Scientist: How does a binder hold a surface where greasy aromatic rings lie beside acidic and basic side chains? That is the problem posed by this site on the ribonuclease VapC from Mobiluncus.

The target sequence is: MTLVVDASVIAEVVMGTDKGILFARDLRHDRLAAPNIIVAEVTQVVRKNTLRGTIPDERARFGLENFAALNIFLFDMEDFMVEAWELRHHVTAYDAIYVVLARQLKSRLLTMDQRLVEAAPDCAFLP

The starting nanobody is: DVQLQASGGGSVQAGGSLRLSCVASQNIFEVASAGWYRQVPGSQRERVALIYYDSISYAGSVEGRFTISRDNAKNSIYLQMNNLKPEDSAVYYCRASLRNKYWGQGTQVTVSS

Computed backbone of the complex, before any changes:
């Protein structure tokens, strides 16, 4: 079963937090998909945590290097820009891209963002 | 490098059917995001159908009339187009995305009243 995941979930996995360890275990049998922008979003979360001193540099580097091991299929989203823009009154463009992908794949969107779940309850859900 | 070859276009009267085929030079469709797009001159290319593993979706304008399918043994995807309407007239392209995007050359579909 294909499952769309966002940066709030995958950044935890990359950083090796307690939640990230549980996500990695719980998701090991799912086929993971995400918009390609997730790469920048995860890198930014890791960057912020590194600069704040929440994780050491070597842990950040290791997590980012192992991102490929998660086997997330990265979708180019240029073909979905109009669909994402149609959601402009409800969600940001960044969130809309995830919602549109999940709807197009007829899959669910796993996120830690309660506001996103409230905005797109047809597909978004909390862990 | 992957090459895609689209075929099966033609002319048909409204209400008719056509089947488009797209053959890849390598076995890519098993794991790629793939689909069919169409373009009328002067308009933007529009996604018609998408297939990714067991996920299949269609543009609202063709849902119920068009069916995308995949045959991994033949390295191919297909678009069965039924109950064709004049507004379905366009050049149709197949696409596969994995690490790169690969496009077939277009095949013309013309539906007359």
């Amino acid at each position: 079963m294909t499952l769309v995941v966002d940066a709030s979930v995958i950044a935890e996995v990359v950083m090796g937090t307690d939640k990230g360890i549980l996500f990695a275990r719980d998701l090991r049998h799912d086929r993971l998909a995400a918009p390609n922008i997730i790469v920048a979003e995860v890198t930014q979360v890791v960057r912020k945590n590194t600069l704040r001193g929440t994780i050491p540099d070597e842990r950040a580097r290791f997590g980012l290097e192992n991102f490929a091991a998660l086997n997330i299929f990265l979708f180019d989203m240029e073909d979905f820009m109009v669909e994402a823009w149609e959601l402009r009154h409800h969600v940001t463009a960044y969130d809309a891209i995830y919602v549109v992908l999940a709807r197009q794949l007829k899959s669910r969107l796993l996120t830690m963002d309660q506001r996103l779940v409230e905005a797109a309850p047809d597909c978004a859900f909390l862990p | 490098d992957v090459q895609l070859q689209a075929s099966g276009g033609g002319s048909v009267q409204a209400g008719g059917s056509l089947r488009l085929s797209c053959v890849a030079s390598q076995n890519i469709f098993e794991v790629a995001s793939a689909g069919w797009y169409r373009q009328v001159p002067g308009s933007q290319r529009e996604r018609v159908a998408l297939i990714y593993y067991d996920s299949i979706s269609y543009a609202g304008s063709v849902e119920g009339r068009f069916t995308i399918s995949r045959d991994n043994a033949k390295n191919s995807i297909y678009l069965q187009m039924n109950n064709l309407k004049p507004e379905d007239s366009a050049v149709y392209y197949c696409r596969a995305s994995l690490r790169n995007k690969y496009w077939g050359q277009g095949t013309q579909v013309t539906v007359s009243s």

Colleague: Every structure here, and every gain, loss or tie in binding, is a computational estimate rather than a measurement. Numbering runs sequentially along each chain, without an antibody scheme. Each variant is compared with its parent sequence, the best nanobody so far.

Scientist: Before I put S33A on the order sheet, does it hurt binding?

Colleague: Yes, predicted binding suffers. This removes a hydroxyl from CDR1, but neither the starting nanobody nor the variant can be placed reliably on the target, so contacts offer no explanation.

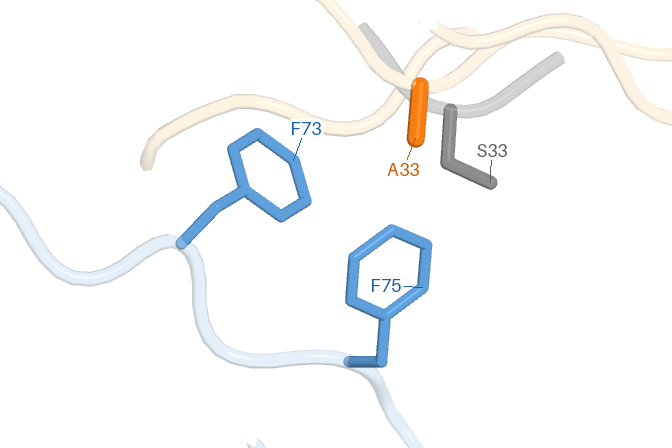
S33A near target F73 and F75, with the old side chain gray, the new one orange and target residues blue. These views use one predicted model apiece and draw its polar contacts as dashes; the text goes by what most predictions agree on, which may be fewer bonds.

Scientist: How does R95Y fare against the parent sequence?

Colleague: It is predicted to fare worse. CDR3 trades a positive charge for an aromatic ring, with the binding arrangement uncertain before and after.

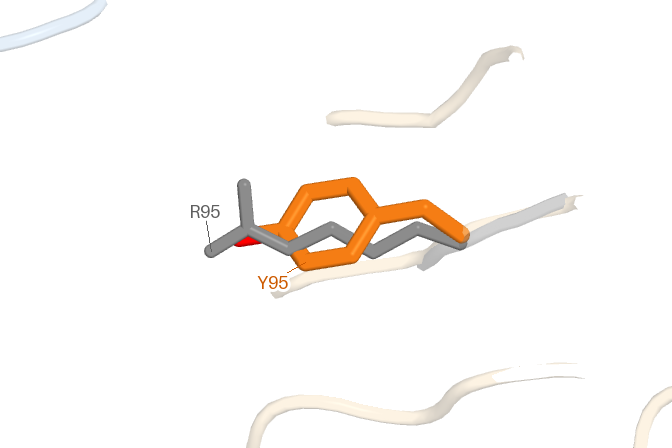
R95Y, with the old binder laid onto the new pose and no target residue close enough to draw.

Scientist: Does Y52V do anything to binding at all?

Colleague: Yes, it weakens it in the model. Valine gives CDR2 less surface to bury than tyrosine, but without a dependable pose I can't name a lost contact.

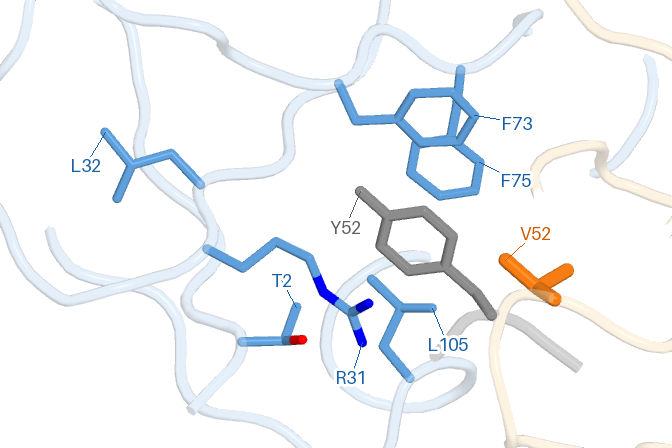
Y52V with target T2, R31, L32, F73, F75 and L105.

Scientist: Does the S57Y variant bind more tightly or more loosely?

Colleague: More loosely, by prediction. A bulky ring replaces a small CDR2 side chain, and the nanobody's placement remains unresolved.

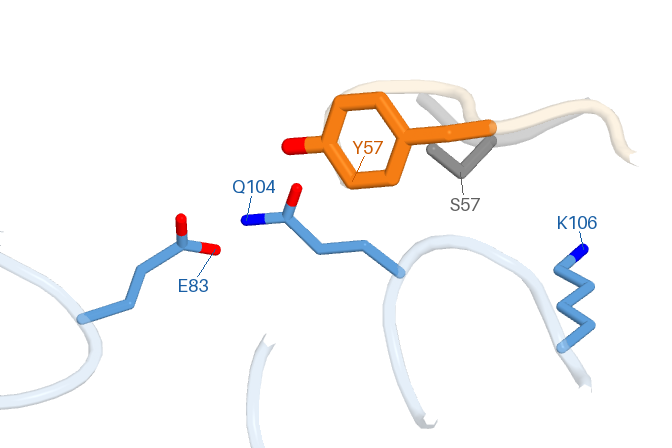
S57Y with target E83, Q104 and K106.

Scientist: How would you describe the impact of D54Q?

Colleague: Negative for computed binding. CDR2 loses an acidic group, again with no trustworthy contacts to interpret. The starting design remains the parent sequence.

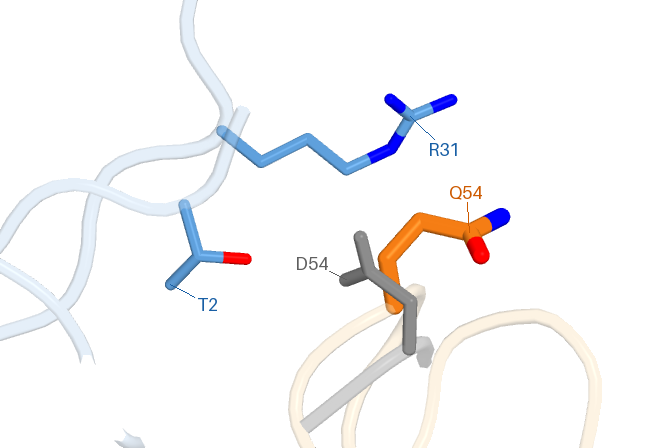
D54Q with target T2 and R31.

Scientist: Is S57H an upgrade over the parent sequence?

Colleague: Yes, a large predicted upgrade, and it is carried forward. The nanobody now adopts a well-defined pose, with its H57 resting against Q104 in a target helix. Since tyrosine does worse here, histidine's smaller, polar ring may suit that amide better, though one contact hardly explains so large a change.

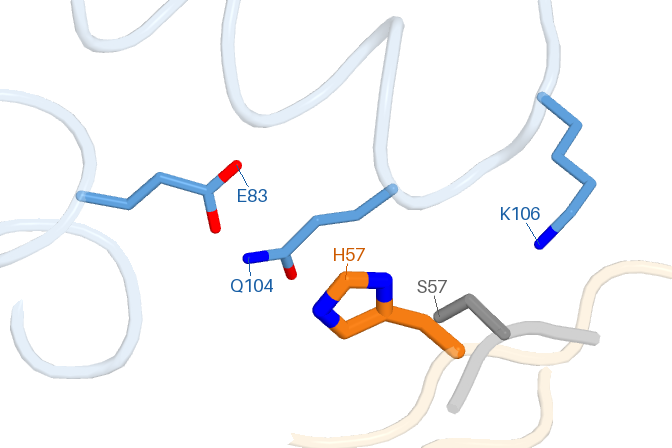
S57H with target E83, Q104 and K106.

Scientist: Before I order L98P, does it hurt binding?

Colleague: Yes, predicted binding suffers badly. L98 in CDR3 only grazes target F73, yet with proline the pose becomes uncertain. Proline restricts the backbone and removes its amide hydrogen, so it may distort the loop.

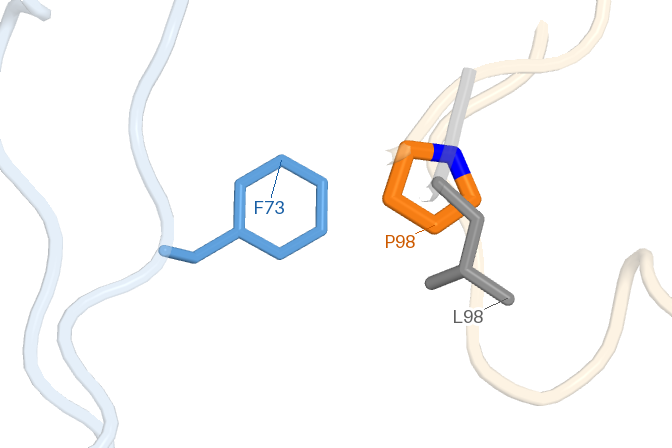
L98P near target F73, with the variant laid onto the earlier design's pose.

Scientist: How does I56L fare?

Colleague: Far worse, according to the model. I56 in CDR2 hydrogen-bonds to target K106 through its backbone, and the variant has no reliable placement. Leucine has the same backbone atoms, so perhaps isoleucine's branching close to the main chain helps position them.

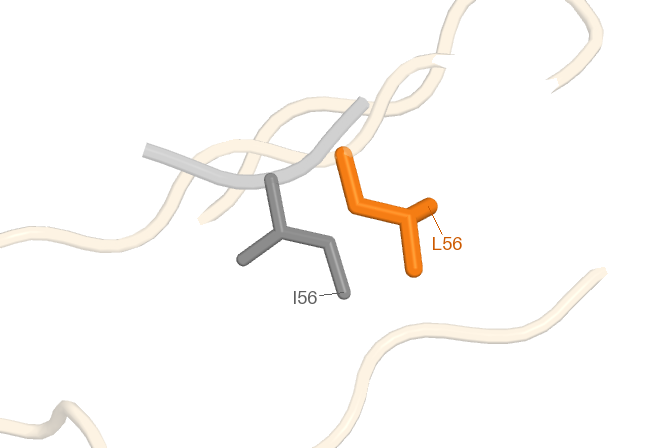
I56L, with no target residue close enough to draw.

Scientist: Does R95Y do anything now that the binder carries H57?

Colleague: Yes, it greatly weakens predicted binding. In this parent sequence, R95 forms salt bridges with target D76 and D79. Tyrosine cannot supply that positive charge, which probably explains why the variant lacks a settled pose.

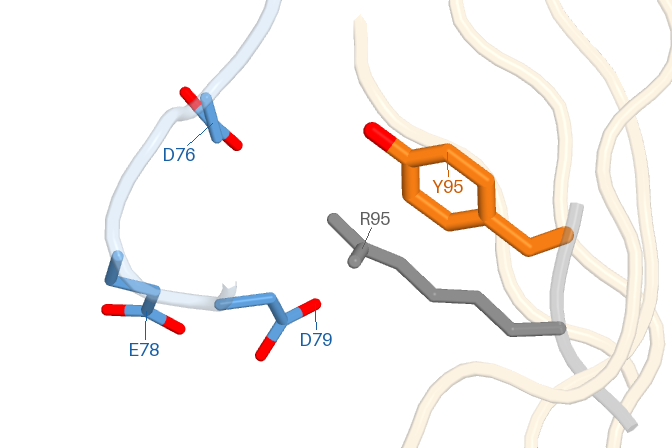
R95Y with target D76, E78 and D79.

Scientist: With L98V and K101R together, is binding tighter or looser?

Colleague: Much looser, in the prediction. In the parent's CDR3, L98 brushes target F73, while K101 lies against target D76 and forms a salt bridge with it. The variant can't be placed with confidence. Arginine keeps the charge, so shape may be the trouble, but neither substitution can be blamed alone.

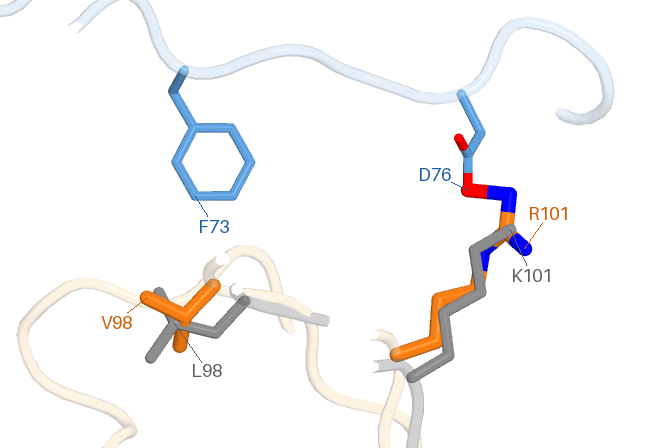
K101R and L98V with target F73 and D76.

Scientist: What is the impact of S33A on the current parent sequence?

Colleague: Positive for predicted binding, so it is kept alongside H57. Both serine and alanine sit against F73 and F75 on the target's strand surface, and dropping the hydroxyl plausibly suits those nonpolar rings. The same substitution sets the starting design back, so its benefit seems to depend on an established pose.

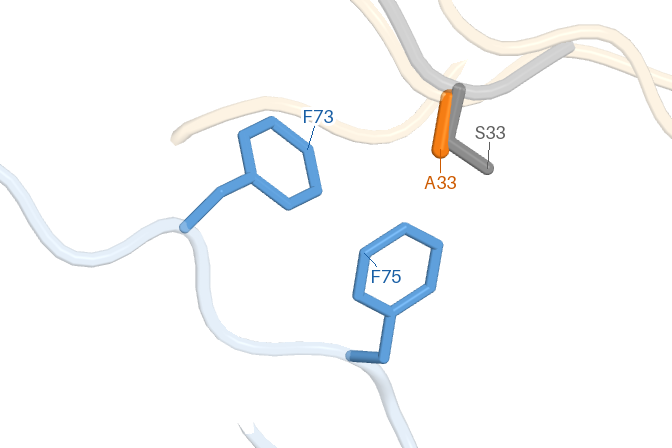
S33A with target F73 and F75.

Scientist: Is S55G an upgrade?

Colleague: No, it's a steep computed downgrade. S55 in CDR2 presses against target L105 and hydrogen-bonds to its backbone. Glycine only skims target Q104 and L105, and binder Y52 loses its contact with target R31. The missing hydrogen bond and a floppier loop are likely causes.

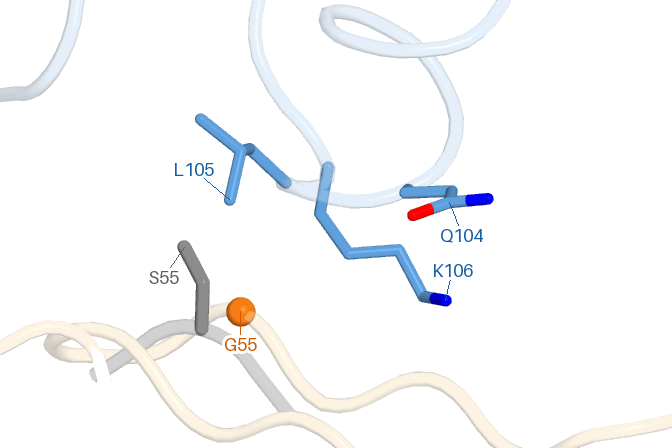
S55G with target Q104, L105 and K106.

Scientist: Before Y53W goes on the order sheet, does it hurt?

Colleague: No, it's predicted to be essentially neutral, and the parent sequence stays. Either ring at this CDR2 position lies against target R31. Binder Y52 again loses its contact with that arginine, which suggests that this contact is dispensable.

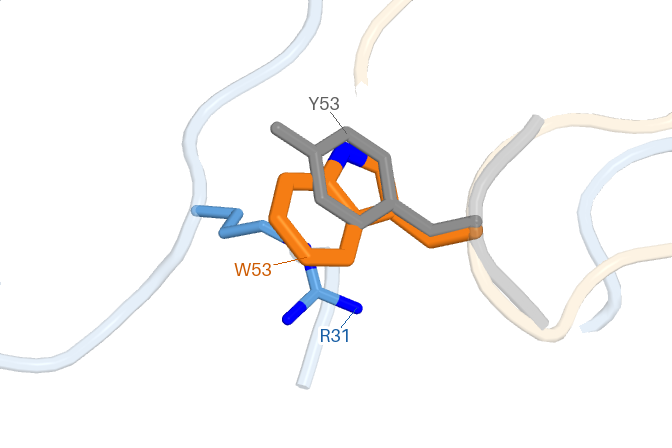
Y53W with target R31.

Scientist: How does Y52I combined with L98A fare?

Colleague: Far worse in the model. Binder Y52 nestles among target R31, F73, F75 and L105, whereas binder L98 has just a glancing contact with target F73. With both replaced, the pose is no longer dependable. I suspect the lost ring, but this pair doesn't isolate it.

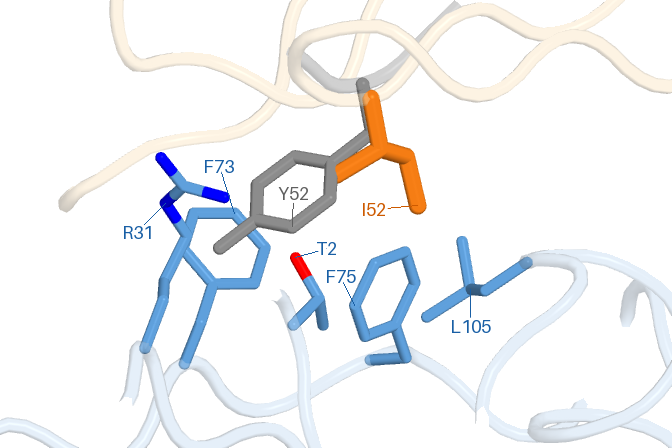
Y52I with target T2, R31, F73, F75 and L105, the variant laid onto the earlier design's pose.

Scientist: Does D54Y do anything to binding?

Colleague: Yes, it sharply weakens modelled binding. Binder D54 only just reaches target R31, and tyrosine finds no consistent partner. Both this substitution and D54Q remove a negative charge, so attraction to the arginine may matter even without close contact.

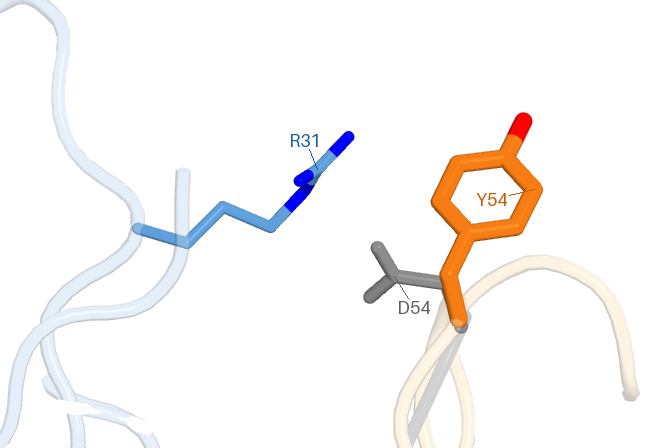
D54Y with target R31.

Scientist: Does the Y52F variant bind more tightly or more loosely?

Colleague: More tightly, by prediction, and it becomes the parent sequence. Phenylalanine keeps the contacts with target F73, F75 and L105, though the one with R31 drops away. This hydrophobic patch probably favors a ring with no hydroxyl to strip of water. A need for the ring would also fit the valine and isoleucine variants.

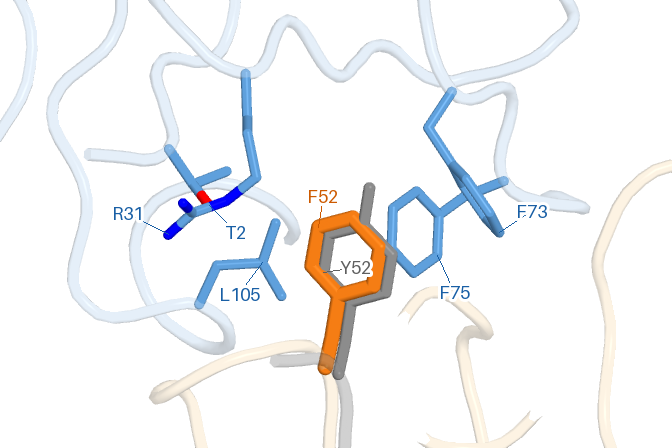
Y52F with target T2, R31, F73, F75 and L105.

Scientist: How would you describe the impact of D54E with L98T?

Colleague: Positive for expected binding, and both are carried forward. Binder E54 forms a salt bridge with target R31, which aspartate scarcely reaches, while T98 grazes target F73 just as leucine does. Glutamate's extra methylene is a plausible explanation, but the gain belongs to the pair.

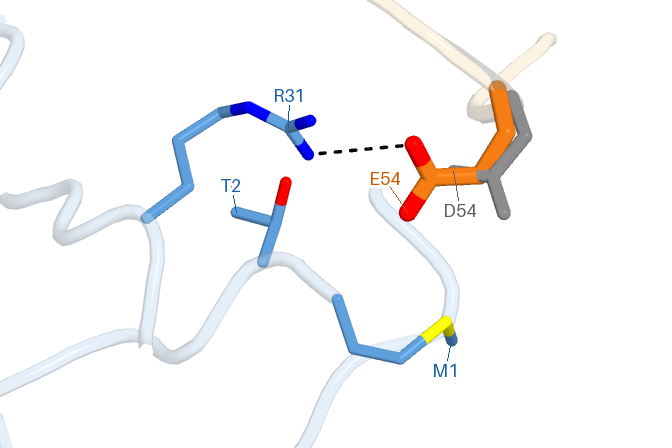
D54E with target M1, T2 and R31.

Scientist: Which design comes out best overall?

Colleague: The one carrying S33A, Y52F, D54E, S57H and L98T. It has a confidently modelled interface and is predicted to bind far better than the start.

Its sequence is: DVQLQASGGGSVQAGGSLRLSCVASQNIFEVAAAGWYRQVPGSQRERVALIFYESIHYAGSVEGRFTISRDNAKNSIYLQMNNLKPEDSAVYYCRASTRNKYWGQGTQVTVSS

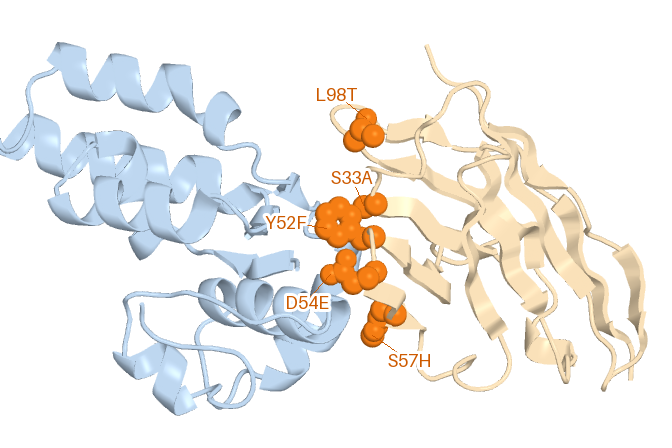
The final complex, with the target pale blue, the binder pale orange and side chains that differ from the start as orange spheres.

Scientist: So what does this target want from a binder?

Colleague: The predictions favor nonpolar side chains against target F73 and F75: alanine at binder position 33 and phenylalanine at 52, which also reaches target L105 and, in the final complex, R31.

Around that patch, they favor complementary charges. Binder R95 pairs with target D76 and D79, K101 with target D76, and E54 with target R31, against which either tyrosine or tryptophan serves at binder position 53. The framework contributes too, although no variant tests it: Y37 hydrogen-bonds to target D79, while R47 forms a salt bridge with that residue and hydrogen-bonds to target Q104.

Along target Q104 to K106, the predictions favor serine at binder position 55 for its hydrogen bond, isoleucine at 56, and especially histidine at 57. They argue against removing the binder's charge at 54 or 95 or its ring at 52, and against glycine at 55, leucine at 56, tyrosine at 57 and proline at 98.